Editing a helical minibinder against a SiaC family protein

The starting design is a 63-residue minibinder that rests its first and third helices against a largely helical face of its target, the SiaC family regulatory phosphoprotein domain-containing protein from Crocinitomicaceae. The structures are computed, and every change in binding described here is likewise a prediction rather than a measurement.

Target sequence: MNEFKTDGTPKTPSISGEVENGQISIKGICIPEDARNFFLPFRDWLLEFTEYTSNKINVEVDLEYFNTSTSNILLDVFKHLHRTAQSKEVSITWVYEEDDVDMKEVGEDYQIMVGDIIELKSKSILN

Starting design: SNRERRAFLIRQLLPMLYRFKDDDPEIVEEIREAIRRLEESGNEEDIDAAFELYLRLRREARR

Folding the sequences together gives this model.
Amino acid sequence: MNEFKTDGTPKTPSISGEVENGQISIKGICIPEDARNFFLPFRDWLLEFTEYTSNKINVEVDLEYFNTSTSNILLDVFKHLHRTAQSKEVSITWVYEEDDVDMKEVGEDYQIMVGDIIELKSKSILN
Amino acid sequence: SNRERRAFLIRQLLPMLYRFKDDDPEIVEEIREAIRRLEESGNEEDIDAAFELYLRLRREARR
């Protein structure tokens, strides 16, 4: 199956999915006008990839900001990954800037909603 | 579990009744309805809708 890639814009994240190593990345700012339509190609790809792969699946979410309509899309993605984790090795890393208390707390809220499959990771802004 | 998610969301939404009581009666009614659905049914749709409401109101409360 093919890899997934979309380039970021000022309003939408970059998204990549590497089939050979199971590395999936969502990075940037996510305020699309139509979140469901923006994410549909990625969700279709993810559904196929999680069925296809025999590798570990590692998902990194590194969003500086996202709008409310994106929140349920992310929840659906995380629930799918949690179900996949019953039969495959899956990890989700929620990345937040070390001084971004709000994004850290949102990550903690997703941990409660989905489970321990989500790990929090701070990043420094001084690099 | 749904039980843990319901408990979490009710615990977050209850204080928001106080925070928004003077702002907009429709927001207060939204919160009350979300809590009622969580307590009565608490199915996946009610939980997901309450989570979206919680995240929206959390941002509003920070202003």

On helix 3 of the binder, F51 sits among the target's L75, D109, Y110 and M113. Nearby, binder E44 and D48 form salt bridges with target K79, E52 hydrogen-bonds to target N72, and Y54 to target D109. Farther along, binder R56 and R59 reach the target's Y65, F66 and T68 region, while R58 and R62 face the acidic patch of target D102 and E105. From helix 1, R5, F8 and L9 cover target D109, I112 and M113. Each mutant is made from the best design so far, the parent sequence, and compared with it. All edits are to the binder.

The F8A mutant shows poorer predicted binding. In the parent, the F8 ring on helix 1 lies against target D109 and I112. With alanine there, the binder cannot be placed reliably on the target. A methyl group covers far less surface than a ring, which probably costs helix 1 part of its footing. The parent sequence stays.

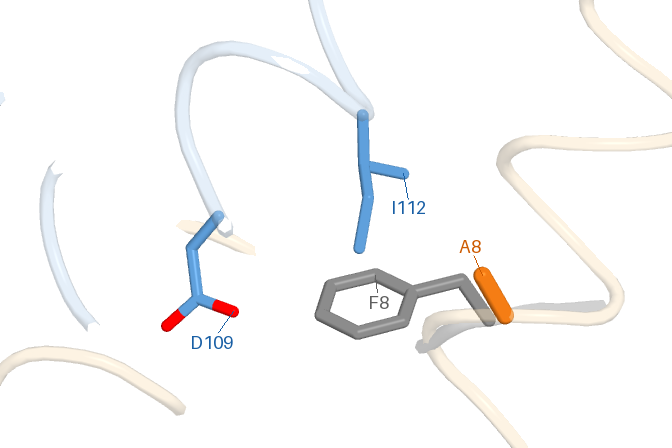
F8A beside target D109 and I112, with the old side chain gray, the new one orange and target residues blue, as in all the close-ups. These views use one predicted model apiece and draw its polar contacts as dashes; the text goes by what most predictions agree on, which may be fewer bonds.

For R5L, predicted affinity is essentially unaltered. R5, early in helix 1, leans on target M113. Leucine touches both I112 and M113, but binder L9 loses its own contact with M113. This looks like an even exchange of nonpolar contacts, and the edit is not kept.

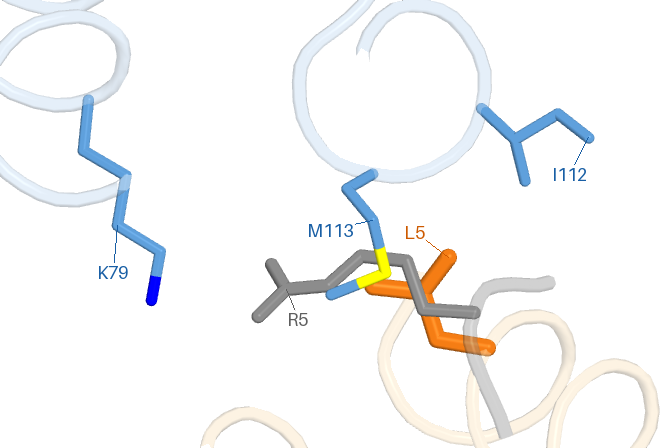
R5L with target K79, I112 and M113.

With R3E, predicted binding comes out stronger than for the parent sequence. Neither residue at this helix 1 position makes a lasting contact with the target, so contacts do not explain the gain. One possibility is that glutamate suits the start of a helix, where negative charge interacts favorably with the helix dipole. R3E joins the parent sequence.

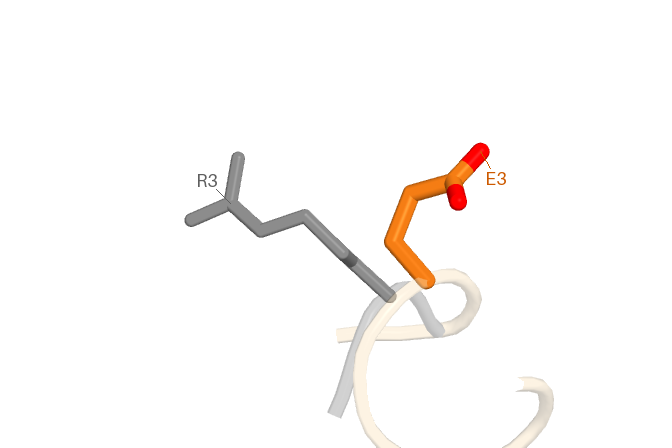
R3E, with no target residue near enough to draw.

Following E44M, F51S and R63L, the complex shows severely impaired predicted binding. The parent's E44 pairs with target K79, F51 fills the center of the site, and the terminal R63 has no regular partner. The mutant finds no dependable binding position. Swapping a large ring for a small polar serine is a likely cause, but the salt bridge goes too, and the effects cannot be separated. All three edits are dropped.

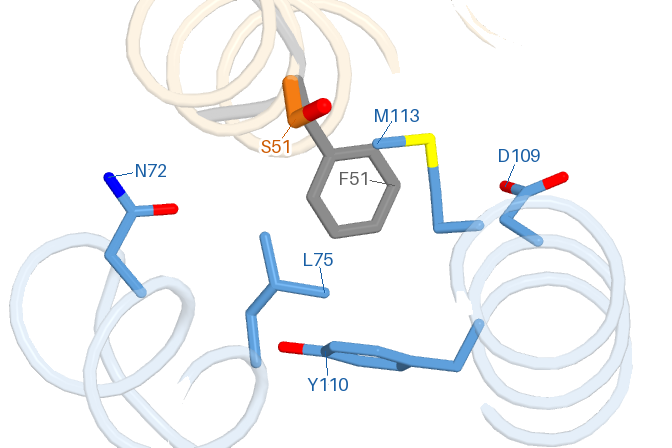
F51S, overlaid on the parent's pose, with target L75, D109, Y110 and M113.

Together, E44D, Y54R and R62Y appear in the prediction to impair binding greatly. On helix 3, aspartate shortens the side chain that reaches target K79, arginine replaces the tyrosine hydrogen-bonded to target D109, and tyrosine removes the charge that pairs with target D102. The resulting placement is too uncertain to show new contacts or single out a cause. The parent sequence is retained.

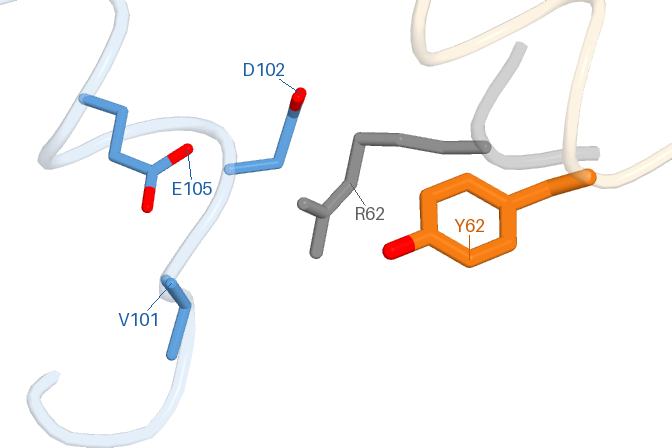
R62Y, overlaid on the parent's pose, with target V101, D102 and E105.

The mutant carrying F8I, E44Q and R63F shows much poorer predicted binding. Isoleucine is hydrophobic but lacks the flat ring that F8 lays against target D109 and I112. Glutamine has roughly the length of E44 without its charge for target K79, and position 63 has no contact to lose. No trustworthy complex emerges. The result agrees with F8A in suggesting that the ring matters, although the other edits may contribute. None is kept.

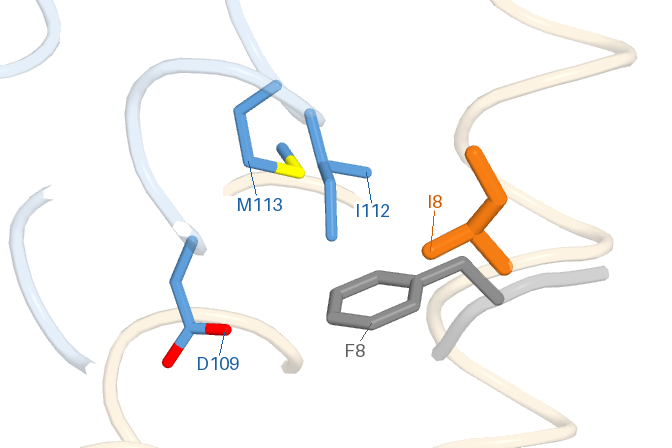
F8I with target D109, I112 and M113.

For L55G, predicted affinity is badly compromised. L55 sits one helical turn beyond F51 and rests against target V106, and without its side chain the binder has no well-defined position. As a lone edit, this ties the loss to position 55. Glycine both removes a nonpolar contact and makes a helix more flexible, and either could be responsible. Leucine stays.

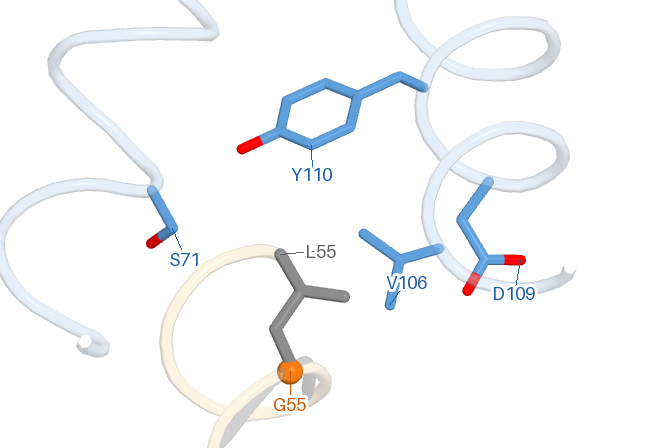
L55G, overlaid on the parent's pose, with target S71, V106, D109 and Y110.

With L9F, F51I and R62Q, predicted binding comes out far weaker than for the parent sequence. L9 touches target M113, and phenylalanine may crowd that spot. Isoleucine at 51 may not span the space between target L75, Y110 and M113 as the ring does, while glutamine at 62 cannot form the salt bridge with target D102. These remain inferences, since the mutant's docking is unreliable. The parent is unchanged.

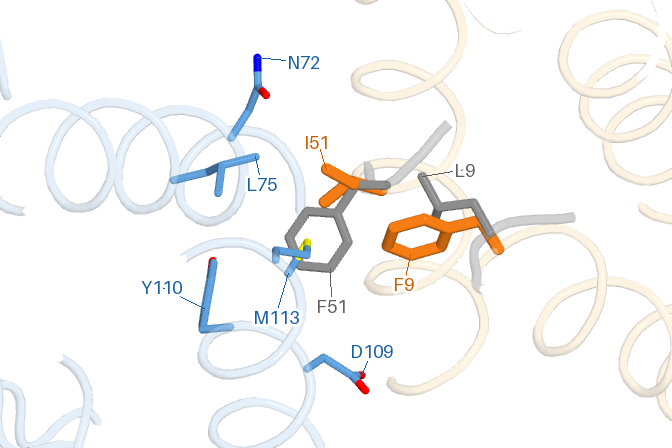
F51I and L9F with target L75, D109, Y110 and M113.

Following F51A, L55Q, R59I and R63Y, the complex shows heavily impaired predicted binding. The parent's R59 lies against target Y65 and hydrogen-bonds to the backbone of F66, which an isoleucine side chain cannot do. Probably more serious, the central ring at 51 shrinks to a methyl group while the leucine against target V106 turns polar. R63 has no steady partner. No credible arrangement is found, and the edits are discarded.

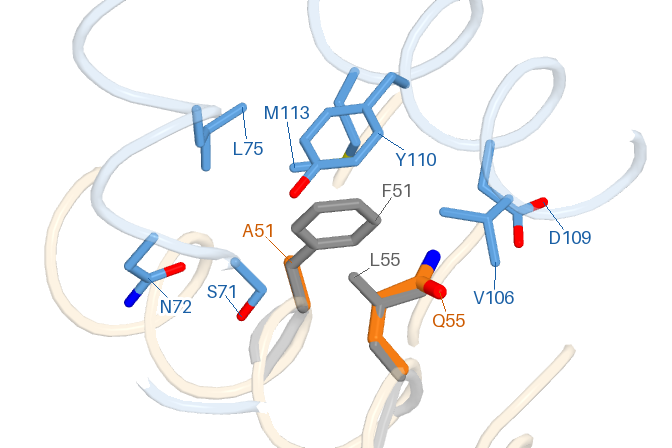
F51A and L55Q, overlaid on the parent's pose, with target L75, V106, Y110 and M113.

The combination of F8K, D48T and F51Y appears in the prediction to impair binding sharply. Lysine replaces the ring beside target I112, and threonine removes the charge of D48, which touches target L75 and pairs with K79. Tyrosine keeps a ring at 51 but adds a hydroxyl in largely nonpolar surroundings. The mutant cannot be positioned with confidence, and with its other edits it cannot tell us whether tyrosine alone is tolerated. The parent sequence stands.

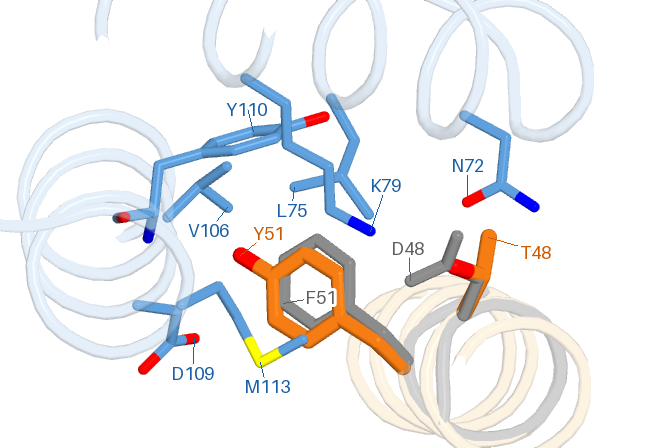
F51Y and D48T, overlaid on the parent's pose, with target L75, K79, Y110 and M113.

The mutant with F51I, Y54K, R58F and R63H shows far poorer predicted binding. Besides altering the central ring and the free terminal residue, it replaces Y54, which hydrogen-bonds to target D109, and R58, which forms salt bridges with target D102 and E105. Again the placement is uncertain. Every mutant so far that changes F51 fares badly, which is suggestive, though none changes it alone. Nothing carries forward.

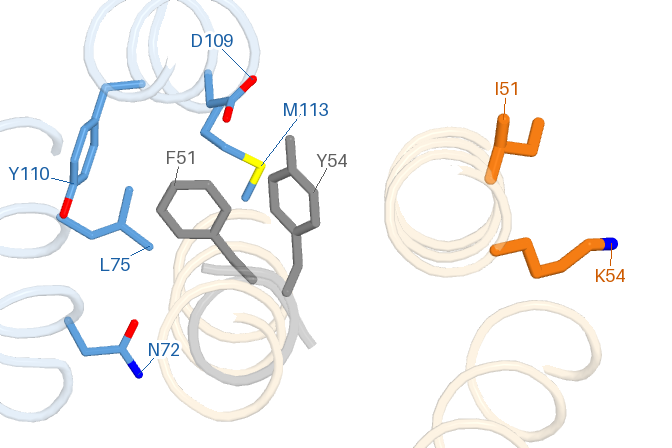
F51I and Y54K, overlaid on the parent's pose, with target L75, D109, Y110 and M113.

For Q12K, E52L and R59A together, predicted affinity is greatly improved. E52 touches target T68 and hydrogen-bonds to N72, whereas L52 nestles against S71, N72 and L75, extending the nonpolar surface next to F51. A59 gives up the contacts with target Y65 and F66 and only grazes T68. Position 12 has no persistent contact before or after. Binder D48 also stops sitting close to the like-charged target D76. The new leucine is a plausible source of the gain, but the edits are not tested separately. All three enter the parent sequence.

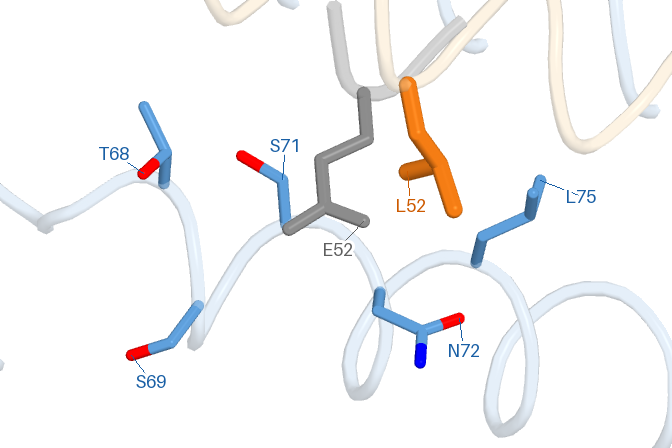
E52L with target T68, S69, S71, N72 and L75.

With R6V, R37D and R58F, predicted binding comes out much weaker than for the parent sequence. R58 loses its salt bridges to target D102 and E105, and the new ring lies against D102, E105 and V106. Binder K12 now pairs with E105. Positions 6 and 37, on helices 1 and 2, stay clear of the target. The contacts do not readily explain so large a drop, which might involve the binder's own fold or its loss of positive charge. The edits are set aside.

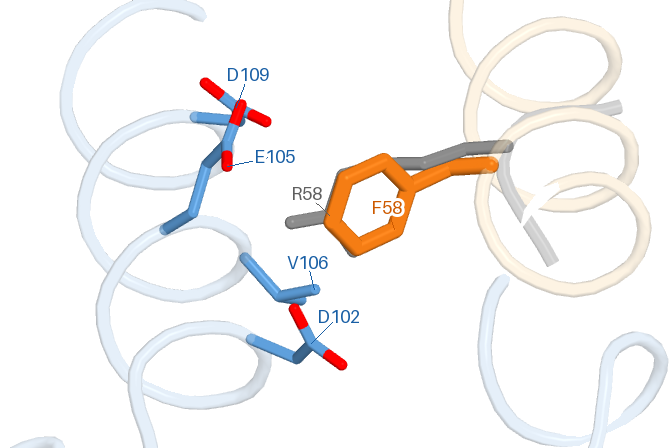
R58F with target D102, E105, V106 and D109.

Following E45D, I47V and R58F, the complex shows impaired predicted binding. F58 and K12 make the same contacts as in the previous mutant. On helix 3, V47 rests on target M113, which I47 only brushes, and position 45 remains out of contact. Aspartate and valine both favor helices less than the residues they replace, so blame need not fall on the shared R58F. The parent sequence remains.

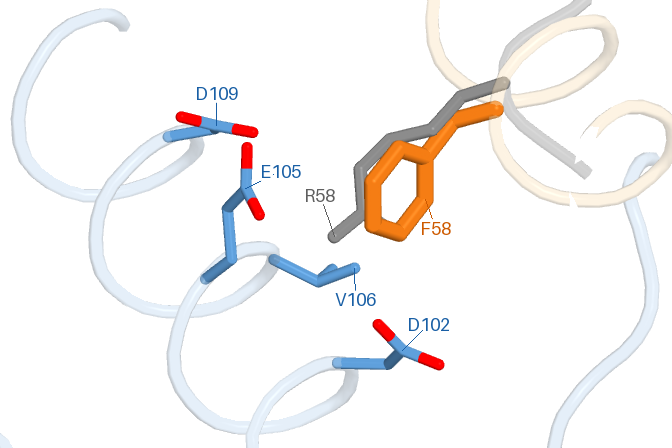
R58F with target D102, E105, V106 and D109.

On the present parent, R5L appears to have little effect on predicted binding. R5 here touches target M113 and hydrogen-bonds to its backbone, while leucine trades that bond for contact with I112. Binder I47 settles onto M113, but L9 leaves it, and Y54 no longer lies against target D109. Gains and losses again seem to cancel, and the edit is not adopted.

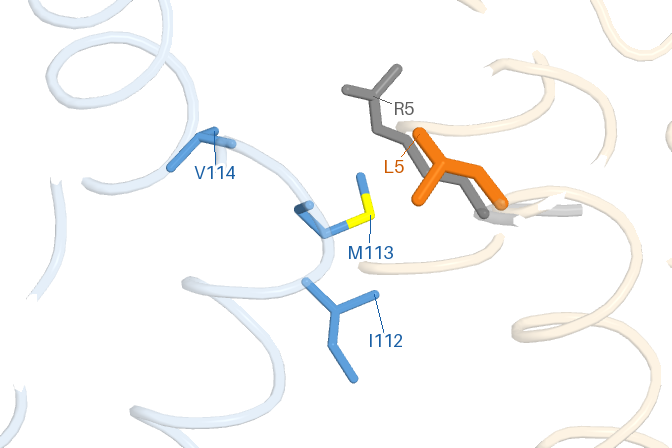
R5L with target I112, M113 and V114.

The A50G mutant shows about the same predicted binding. Although it neighbors F51, position 50 does not engage the target with either residue. Helix 3 thus seems to tolerate a glycine here, which hints that the damage from L55G owes much to the missing side chain. Alanine is retained.

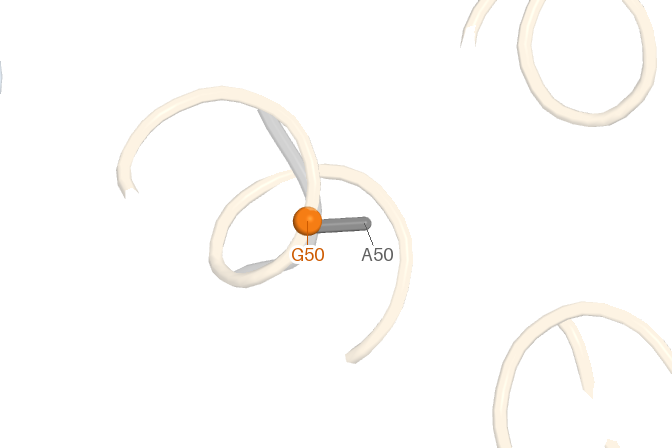
A50G, with no target residue close enough to draw.

For L52S, predicted affinity is severely compromised. Serine hydrogen-bonds to target N72 but abandons the leucine's contacts with S71 and L75, and binder R56 loses touch with target T68. The original glutamate also bonds to N72, so both polar residues suggest that nonpolar bulk is worth more here than that bond. L52 stays.

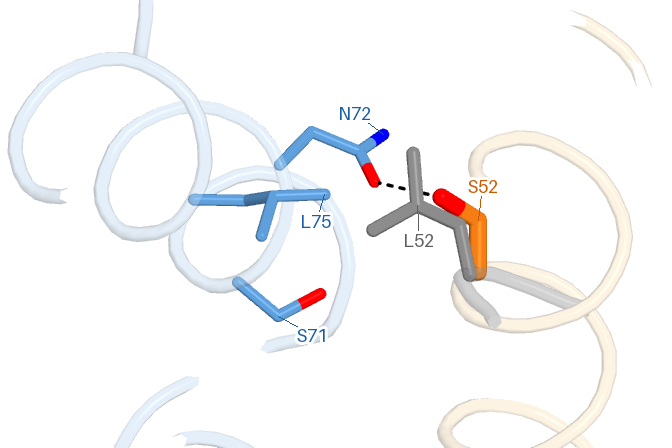
L52S with target S71, N72 and L75.

With R5L, Y18E, E26A and R58F, predicted binding comes out stronger than for the parent sequence. L5 exchanges its backbone hydrogen bond to target M113 for a nonpolar fit against I112 and M113, and F58 again exchanges salt bridges for contact with target D102, E105 and V106. Binder K12 now pairs with both E105 and D109, I47 rests on M113, and Y54 lets go of D109. Positions 18 and 26, on helices 1 and 2, do not contact the target. Since R5L alone is neutral and R58F also occurs in poorer mutants, the gain may depend on these outlying edits or on the combination. All four are kept.

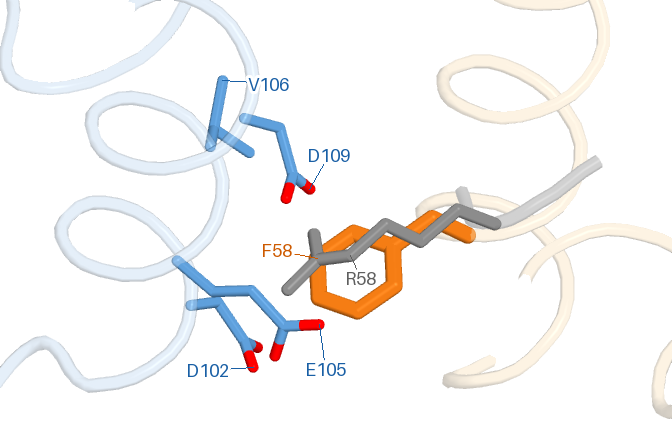
R58F with target D102, E105, V106 and D109.

This mutant is the best design overall, carrying R3E, R5L, Q12K, Y18E, E26A, E52L, R58F and R59A. Its interface is modelled with confidence, and its predicted binding is far better than that of the starting design.

Final design: SNEELRAFLIRKLLPMLERFKDDDPAIVEEIREAIRRLEESGNEEDIDAAFLLYLRLFAEARR

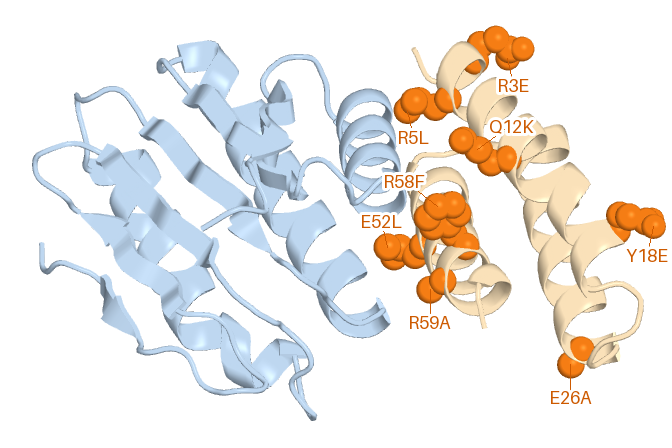
The whole final complex, with the target pale blue, the binder pale orange and side chains that differ from the start as orange spheres.

The predictions favor a binder with a solid nonpolar core on helix 3: phenylalanine at 51 against target L75, Y110 and M113, leucine at 52 against S71, N72 and L75, and leucine at 55 against V106 and Y110. On helix 1 they favor the ring at 8 beside target D109 and I112. Single edits support positions 8, 52 and 55, while the case for 51 rests on its central location and on combined edits.

Around that core, the favored design matches the target's charges, with binder E44 and D48 facing target K79, K12 facing E105 and D109, and R62 facing D102, although none of these pairings is tested alone. Binder Y54 ends up hydrogen-bonded to target E105. Position 5 accepts arginine or leucine, phenylalanine at 58 succeeds only in some company, and glutamate at 3 is favored despite making no contact. Above all, the predictions argue against shrinking the core side chains or making them polar, even in return for a hydrogen bond.